# Fitting a minibinder to a phosphomannomutase surface

An exposed protein surface poses a chemical problem: a binder must displace water from polar and charged groups and offer them equally good partners. This site, on a phosphomannomutase from Gammaproteobacteria, mixed such groups with aromatic and aliphatic side chains across strands, loops and helices. The binder was a helical protein of 93 residues.

Target sequence: MLLAAAGEGVISTLVKALPQRFTHSDRIQSFATEKSQMMIAEGKSDLANLLTLLGFDNVEIKSVDETDGLRITLSDQRIVHLRPSGNAPELRCYVEADSYENSKDCVERSLRYVQSL

Starting binder: SLSSAEMEKLASAMQKAMRIAAAELKKEGVSEEDAAEVFLEKTLKIGGFDKNDIVELLKEGYLNELDISEFLYDAYGDKADKVAKEFVELANQ

All structures and binding outcomes here were computed, and none was measured.

In the starting model, the binder's first helix lay along target residues 18 to 23, while its fourth met the strands carrying target S25, H81 and Y94. Each candidate was made from the current lead, initially this design, and compared with it.

## S to Q at position 12, N to H at 64, E to I at 70

For these three replacements, the predicted binding verdict was strongly unfavorable. Binder S12 and N64 had hydrogen-bonded to the target backbone at R21 and S25, and binder E70 to target H81. Glutamine and histidine are bulkier than the residues they replaced, and isoleucine's side chain cannot hydrogen-bond. The candidate could not be placed reliably, so the cause remained open.

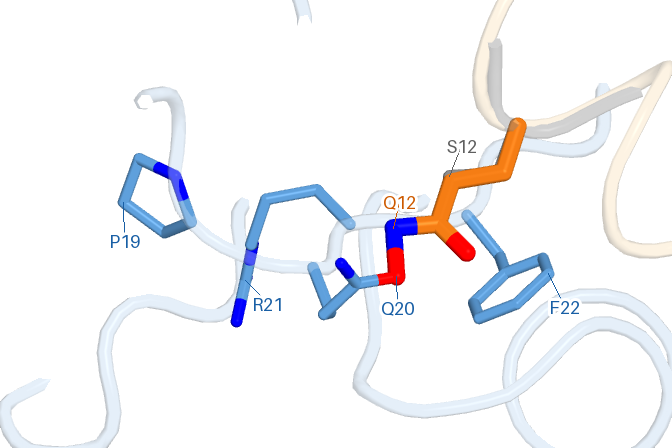
S to Q at binder position 12 near target R21 and F22, with the old side chain gray, the new one orange and target residues blue. Only one of the repeated predictions is pictured each time, with dashes for its possible hydrogen bonds; the text goes by what most predictions agree on, which may be fewer bonds.

## A to F at position 13, G to K at 48, E to Q at 70

This trio was predicted to bind about as well as the current lead and was not kept. Binder F13 added target V15 to its contact with I11, while K48 only grazed the target. Q70 preserved the hydrogen bond to target H81 and the contact with Y94, suggesting that neither required a negative charge.

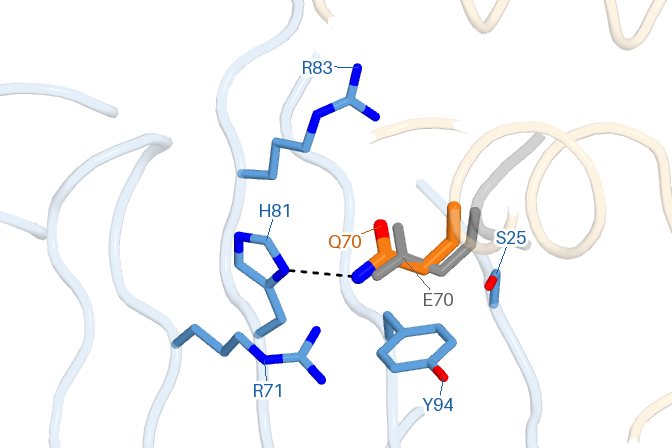
E to Q at binder position 70, with target H81, R83 and Y94.

## D to Y at positions 67 and 81

The double tyrosine variant's affinity was estimated to be far below the current lead's. Binder D67, in the fourth helix, had hydrogen-bonded to both backbone and side chain of target S25. D81, in the fifth, had formed a salt bridge with target R92. Large neutral rings would struggle to do either job, though no dependable model emerged to show it.

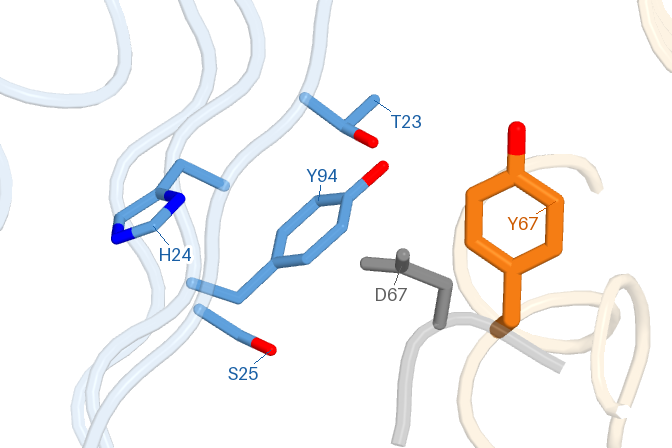
D to Y at binder position 67, with target H24 and S25.

## E to N at position 56

Here the computed verdict was neutral, and the lead stood. Neither side chain at this third-helix position held any lasting contact with the target. A salt bridge appeared between binder E70 and target R71, without evident benefit.

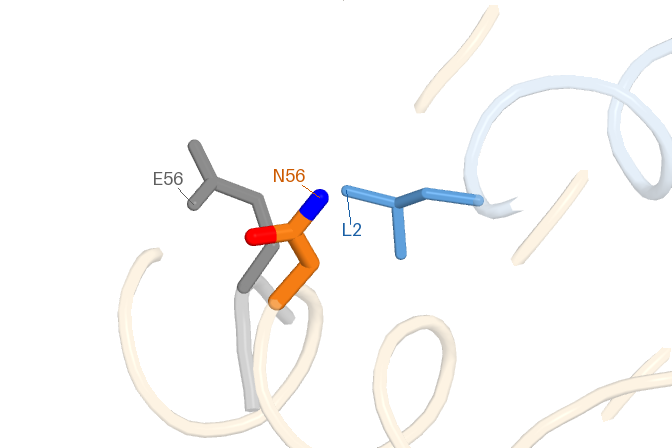
E to N at binder position 56, with target L2.

## S to R at position 12, R to K at 19, D to E at 67

These replacements gave what was predicted to be a poorer binder, with no trustworthy placement. Binder R19 had bonded to target T23, Y94 and E96. Lysine keeps its charge but lacks the branched guanidinium, just as glutamate keeps the charge of D67 but lengthens its reach. Altered geometry may have mattered, or the large R12 may have crowded target F22.

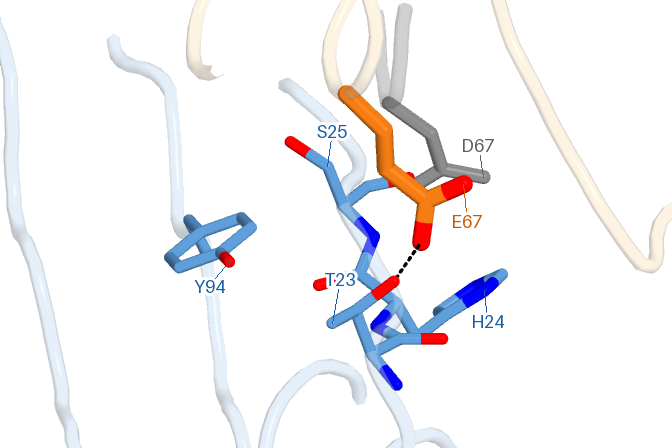
D to E at binder position 67, with target T23, H24 and S25.

## L to S at position 10, D to L at 67, D to Q at 81

This variant's estimated affinity fell far short of the current lead's, and its position on the target was unresolved. Binder L10 had touched target L2, a greasy contact ill suited to serine. Leucine could not supply the side-chain hydrogen bonding of D67, nor glutamine the charge that D81 offered target R92. Any of these could have contributed.

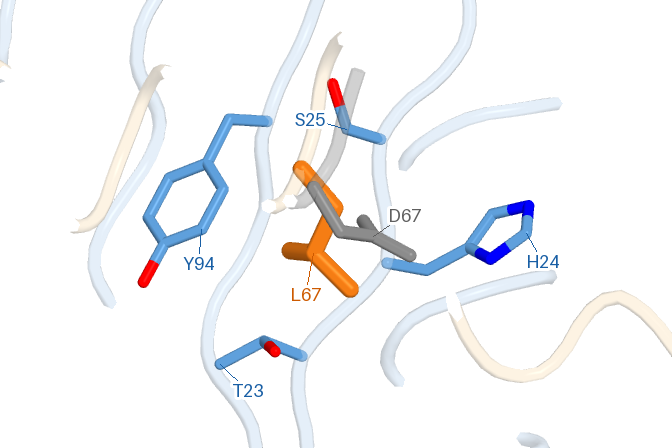
D to L at binder position 67, with target H24 and S25.

## G to A at position 47

The predicted verdict on this added methyl group was neutral, so glycine stayed. At the end of the binder's second helix, both residues merely brushed the target around V10 and I11. The bridge from binder E70 to target R71 reappeared, again without apparent gain.

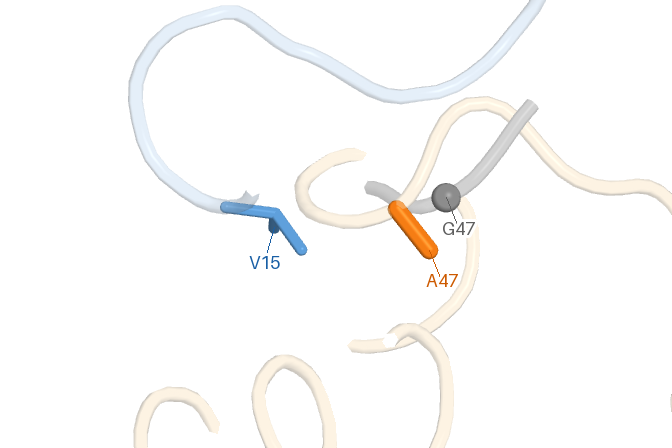
G to A at binder position 47, with target V15.

## R to I at position 19, D to P at 67, E to D at 70

This combination was predicted to bind much more poorly than the current lead and yielded no credible arrangement. Isoleucine removed the charge facing target E96, and aspartate shortened the reach toward target H81. Proline removed the carboxylate beside target S25 and may also have distorted the binder's fourth helix.

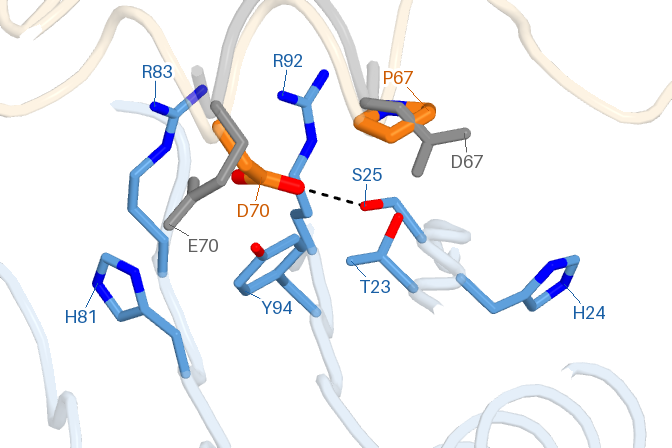
E to D at binder position 70 and D to P at 67, with target S25, H81 and Y94.

## K to L at position 16, I to T at 46, G to M at 61

Affinity for this variant was estimated to be far lower, and its docking was uncertain. Binder K16 had laid its chain against target V15 and L18 and hydrogen-bonded to the L18 backbone, a dual role that leucine cannot fill. Binder I46 and G61 had bonded to target S12 and Y100 through their backbones, which new side chains might disturb indirectly.

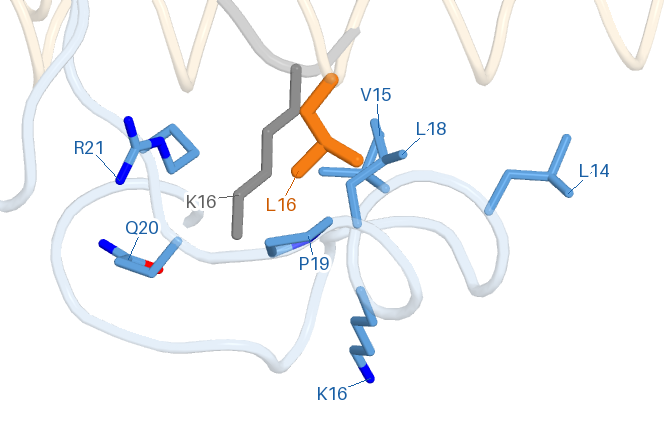
K to L at binder position 16, with the variant laid onto the earlier design's pose near target V15, L18 and P19.

## K to A at position 9, E to F at 70

For this pair the predicted verdict was favorable, and it became the current lead. Binder F70 gave up the hydrogen bond to target H81 but rested against H81, R83 and Y94, whose flat groups suit an aromatic ring. A9, in the first helix, only skimmed target Q20. Binder D81 gained a hydrogen bond to target N87, while binder I20 and I46 lost their contacts. The ring seemed the likelier cause, but was not tested alone.

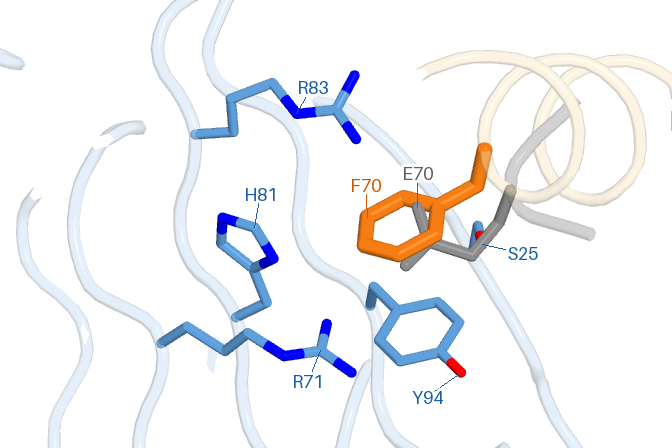
E to F at binder position 70, with target H81, R83 and Y94.

## F to Y at position 70

Tyrosine was predicted to make a better binder still and was carried forward. Its ring stayed against target H81 and Y94, exchanged R83 for T23, and restored a hydrogen bond to H81. This single replacement suggested that the site rewarded aromatic packing and a polar tip together, where glutamate and glutamine had lacked the ring and phenylalanine the tip.

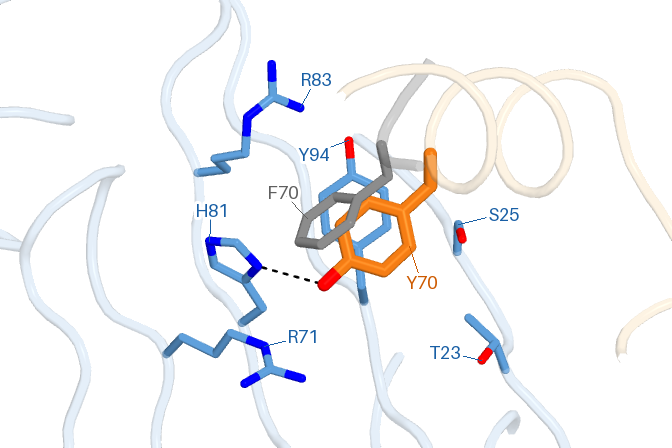
F to Y at binder position 70, with target T23, H81 and Y94.

## F to L at position 71

The leucine variant's affinity was estimated to be lower than the current lead's. Binder F71 had leaned on target T23, whereas L71 made no persistent contact. Binder Q15 also lost its packing there and shifted its hydrogen bond from the T23 backbone to the side chain. The ring's reach apparently helped seat both binder helices.

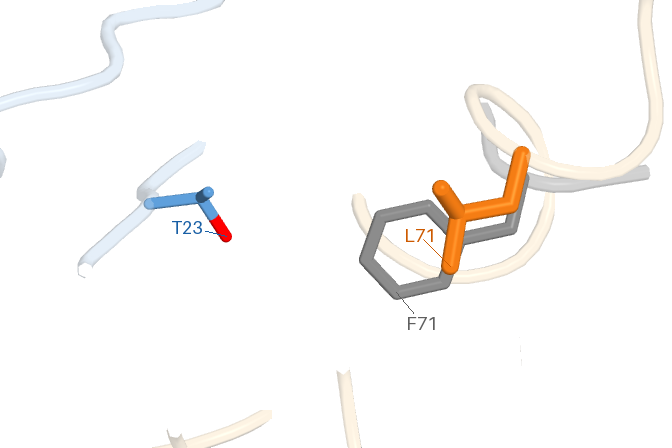
F to L at binder position 71, with target T23.

## K to N at position 16, Y to W at 73, D to Y at 74

The computed verdict on this set was unfavorable. The shorter N16 still touched target L18 and bonded to the P19 backbone, but lost V15 and the L18 backbone bond. In the binder's fourth helix, W73 engaged target D68 in place of R83, and Y74 found no partner. Binder Y70 and F71 both left target T23, a loss that new hydrogen bonds elsewhere apparently did not offset.

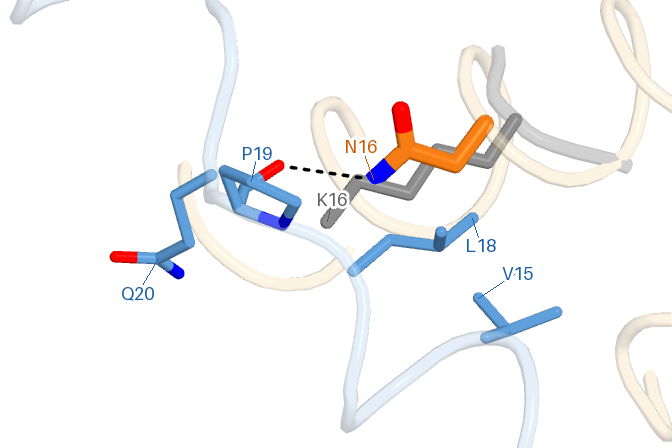
K to N at binder position 16, with target V15, L18 and P19.

## K to R at position 16, R to M at 19

This pair was predicted to bind less well than the current lead. Binder R16 abandoned target V15, L18 and P19 and settled beside R21, bringing positive charges together. M19 lost the hydrogen bond to target T23 and the salt bridge with E96, and binder Y70 slipped off T23. Both replacements plausibly worsened the charge pairing.

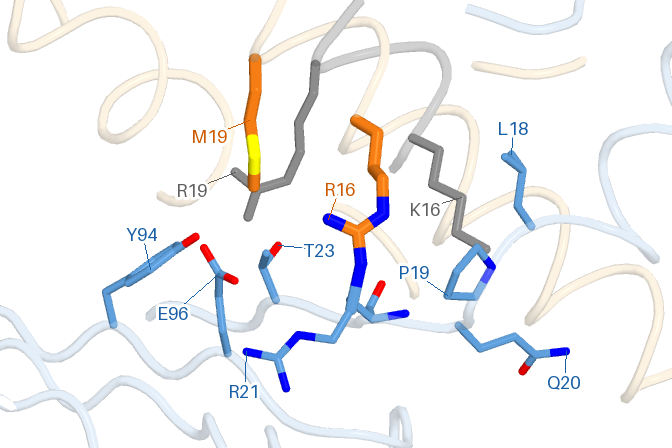
K to R at binder position 16 and R to M at 19, with target L18, R21, T23 and E96.

## E to K at position 89

Estimated affinity stayed close to the current lead's, and the replacement was dropped. Neither residue at this fifth-helix position engaged the target, which probably explained why reversing the charge mattered so little.

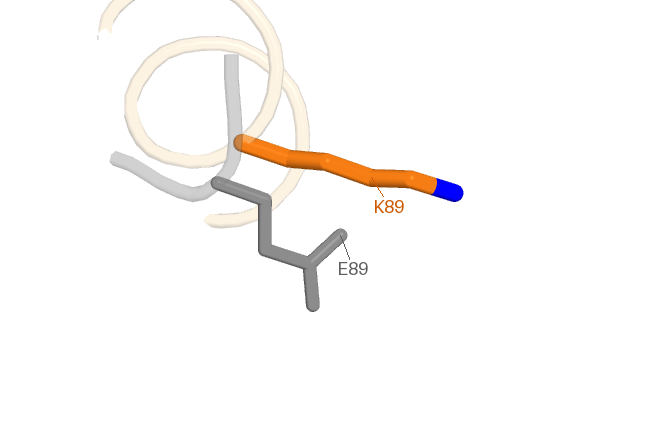
E to K at binder position 89, with no target residue close enough to be drawn.

## L to I at position 2, D to Y at 81

Here the predicted verdict was strongly unfavorable. Near the binder's N terminus, I2 simply traded contact with target M1 for L3. Y81 lost the salt bridge to target R92 and made only glancing contact with it and R27. That lost charge pair was the more persuasive explanation, although the two replacements were not separated.

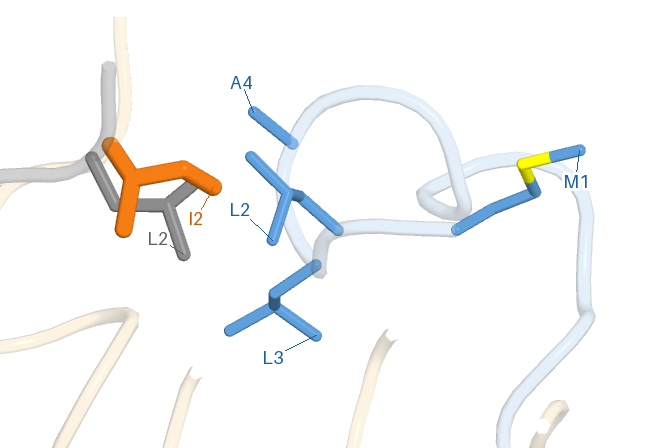
L to I at binder position 2, with target M1, L2 and L3.

## N to K at position 52

This candidate was predicted to be on par with the current lead, which was retained. The position, in the binder's third helix, had no stable target partner before or after. Binder K16 lost contact with target V15 at no clear cost.

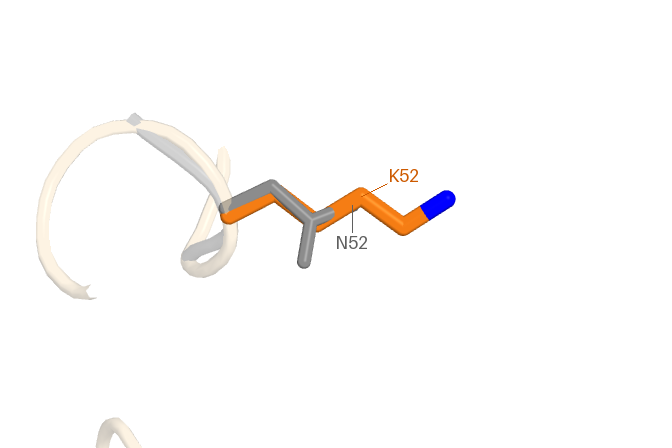
N to K at binder position 52, with no target residue close enough to be drawn.

## A to L at position 11, D to S at 50, N to L at 64

This variant's affinity was estimated to be higher, and it became the current lead. Binder A11 had touched target F22, and the larger L11 reached both F22 and Y100, plausibly burying more aromatic surface. Loop residue S50 made no lasting contact. L64 surrendered its hydrogen bond to the target S25 backbone, but binder D67 gained one to S25 through its own backbone. Binder G61 lost its bond to target Y100. No replacement could be credited individually.

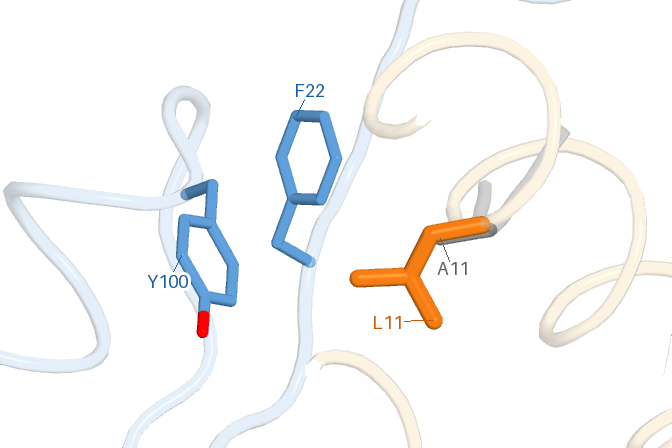
A to L at binder position 11, with target F22 and Y100.

## What the target asked of a binder

That last candidate was the best overall, carrying A9, L11, S50, L64 and Y70. It was predicted to bind far better than the start, with a confidently modelled interface.

Final binder: SLSSAEMEALLSAMQKAMRIAAAELKKEGVSEEDAAEVFLEKTLKIGGFSKNDIVELLKEGYLLELDISYFLYDAYGDKADKVAKEFVELANQ

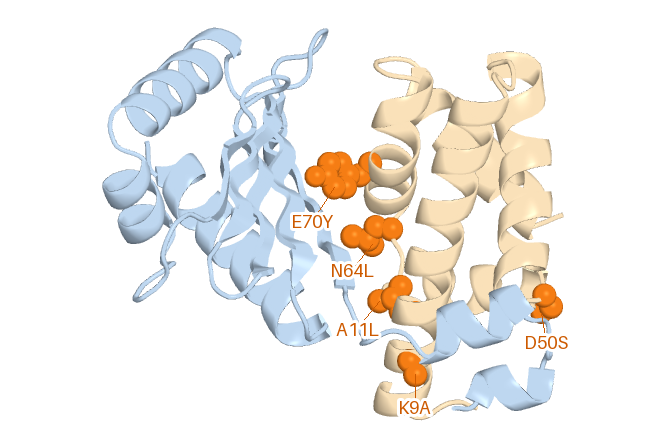
The final complex, with the target pale blue, the binder pale orange and side chains differing from the start as orange spheres.

The predictions favored aromatic residues on the binder's fourth helix: tyrosine at 70 to cover target T23, H81 and Y94 while hydrogen-bonding to H81, and phenylalanine at 71 against T23. These had the clearest support, from single replacements. Leucine at binder position 11 appeared to suit target F22 and Y100. Binder L66 and Y73 extended the packing toward target R92 and R83.

Around these, the models favored precisely sized polar groups. Binder S12, Q15 and K16 bonded to the target backbone, D67 held target S25, and R19 and D81 paired with target E96 and R92. Every candidate that changed binder position 12, 16, 19, 67 or 81 fared worse, though always with other replacements present.

The predictions therefore argued against removing those charge pairs, resizing those polar side chains, shrinking the ring at 71, or placing a positive charge against target R21. Replacements at binder positions 47, 52, 56 and 89, at or beyond the edge of the interface, offered no predicted advantage.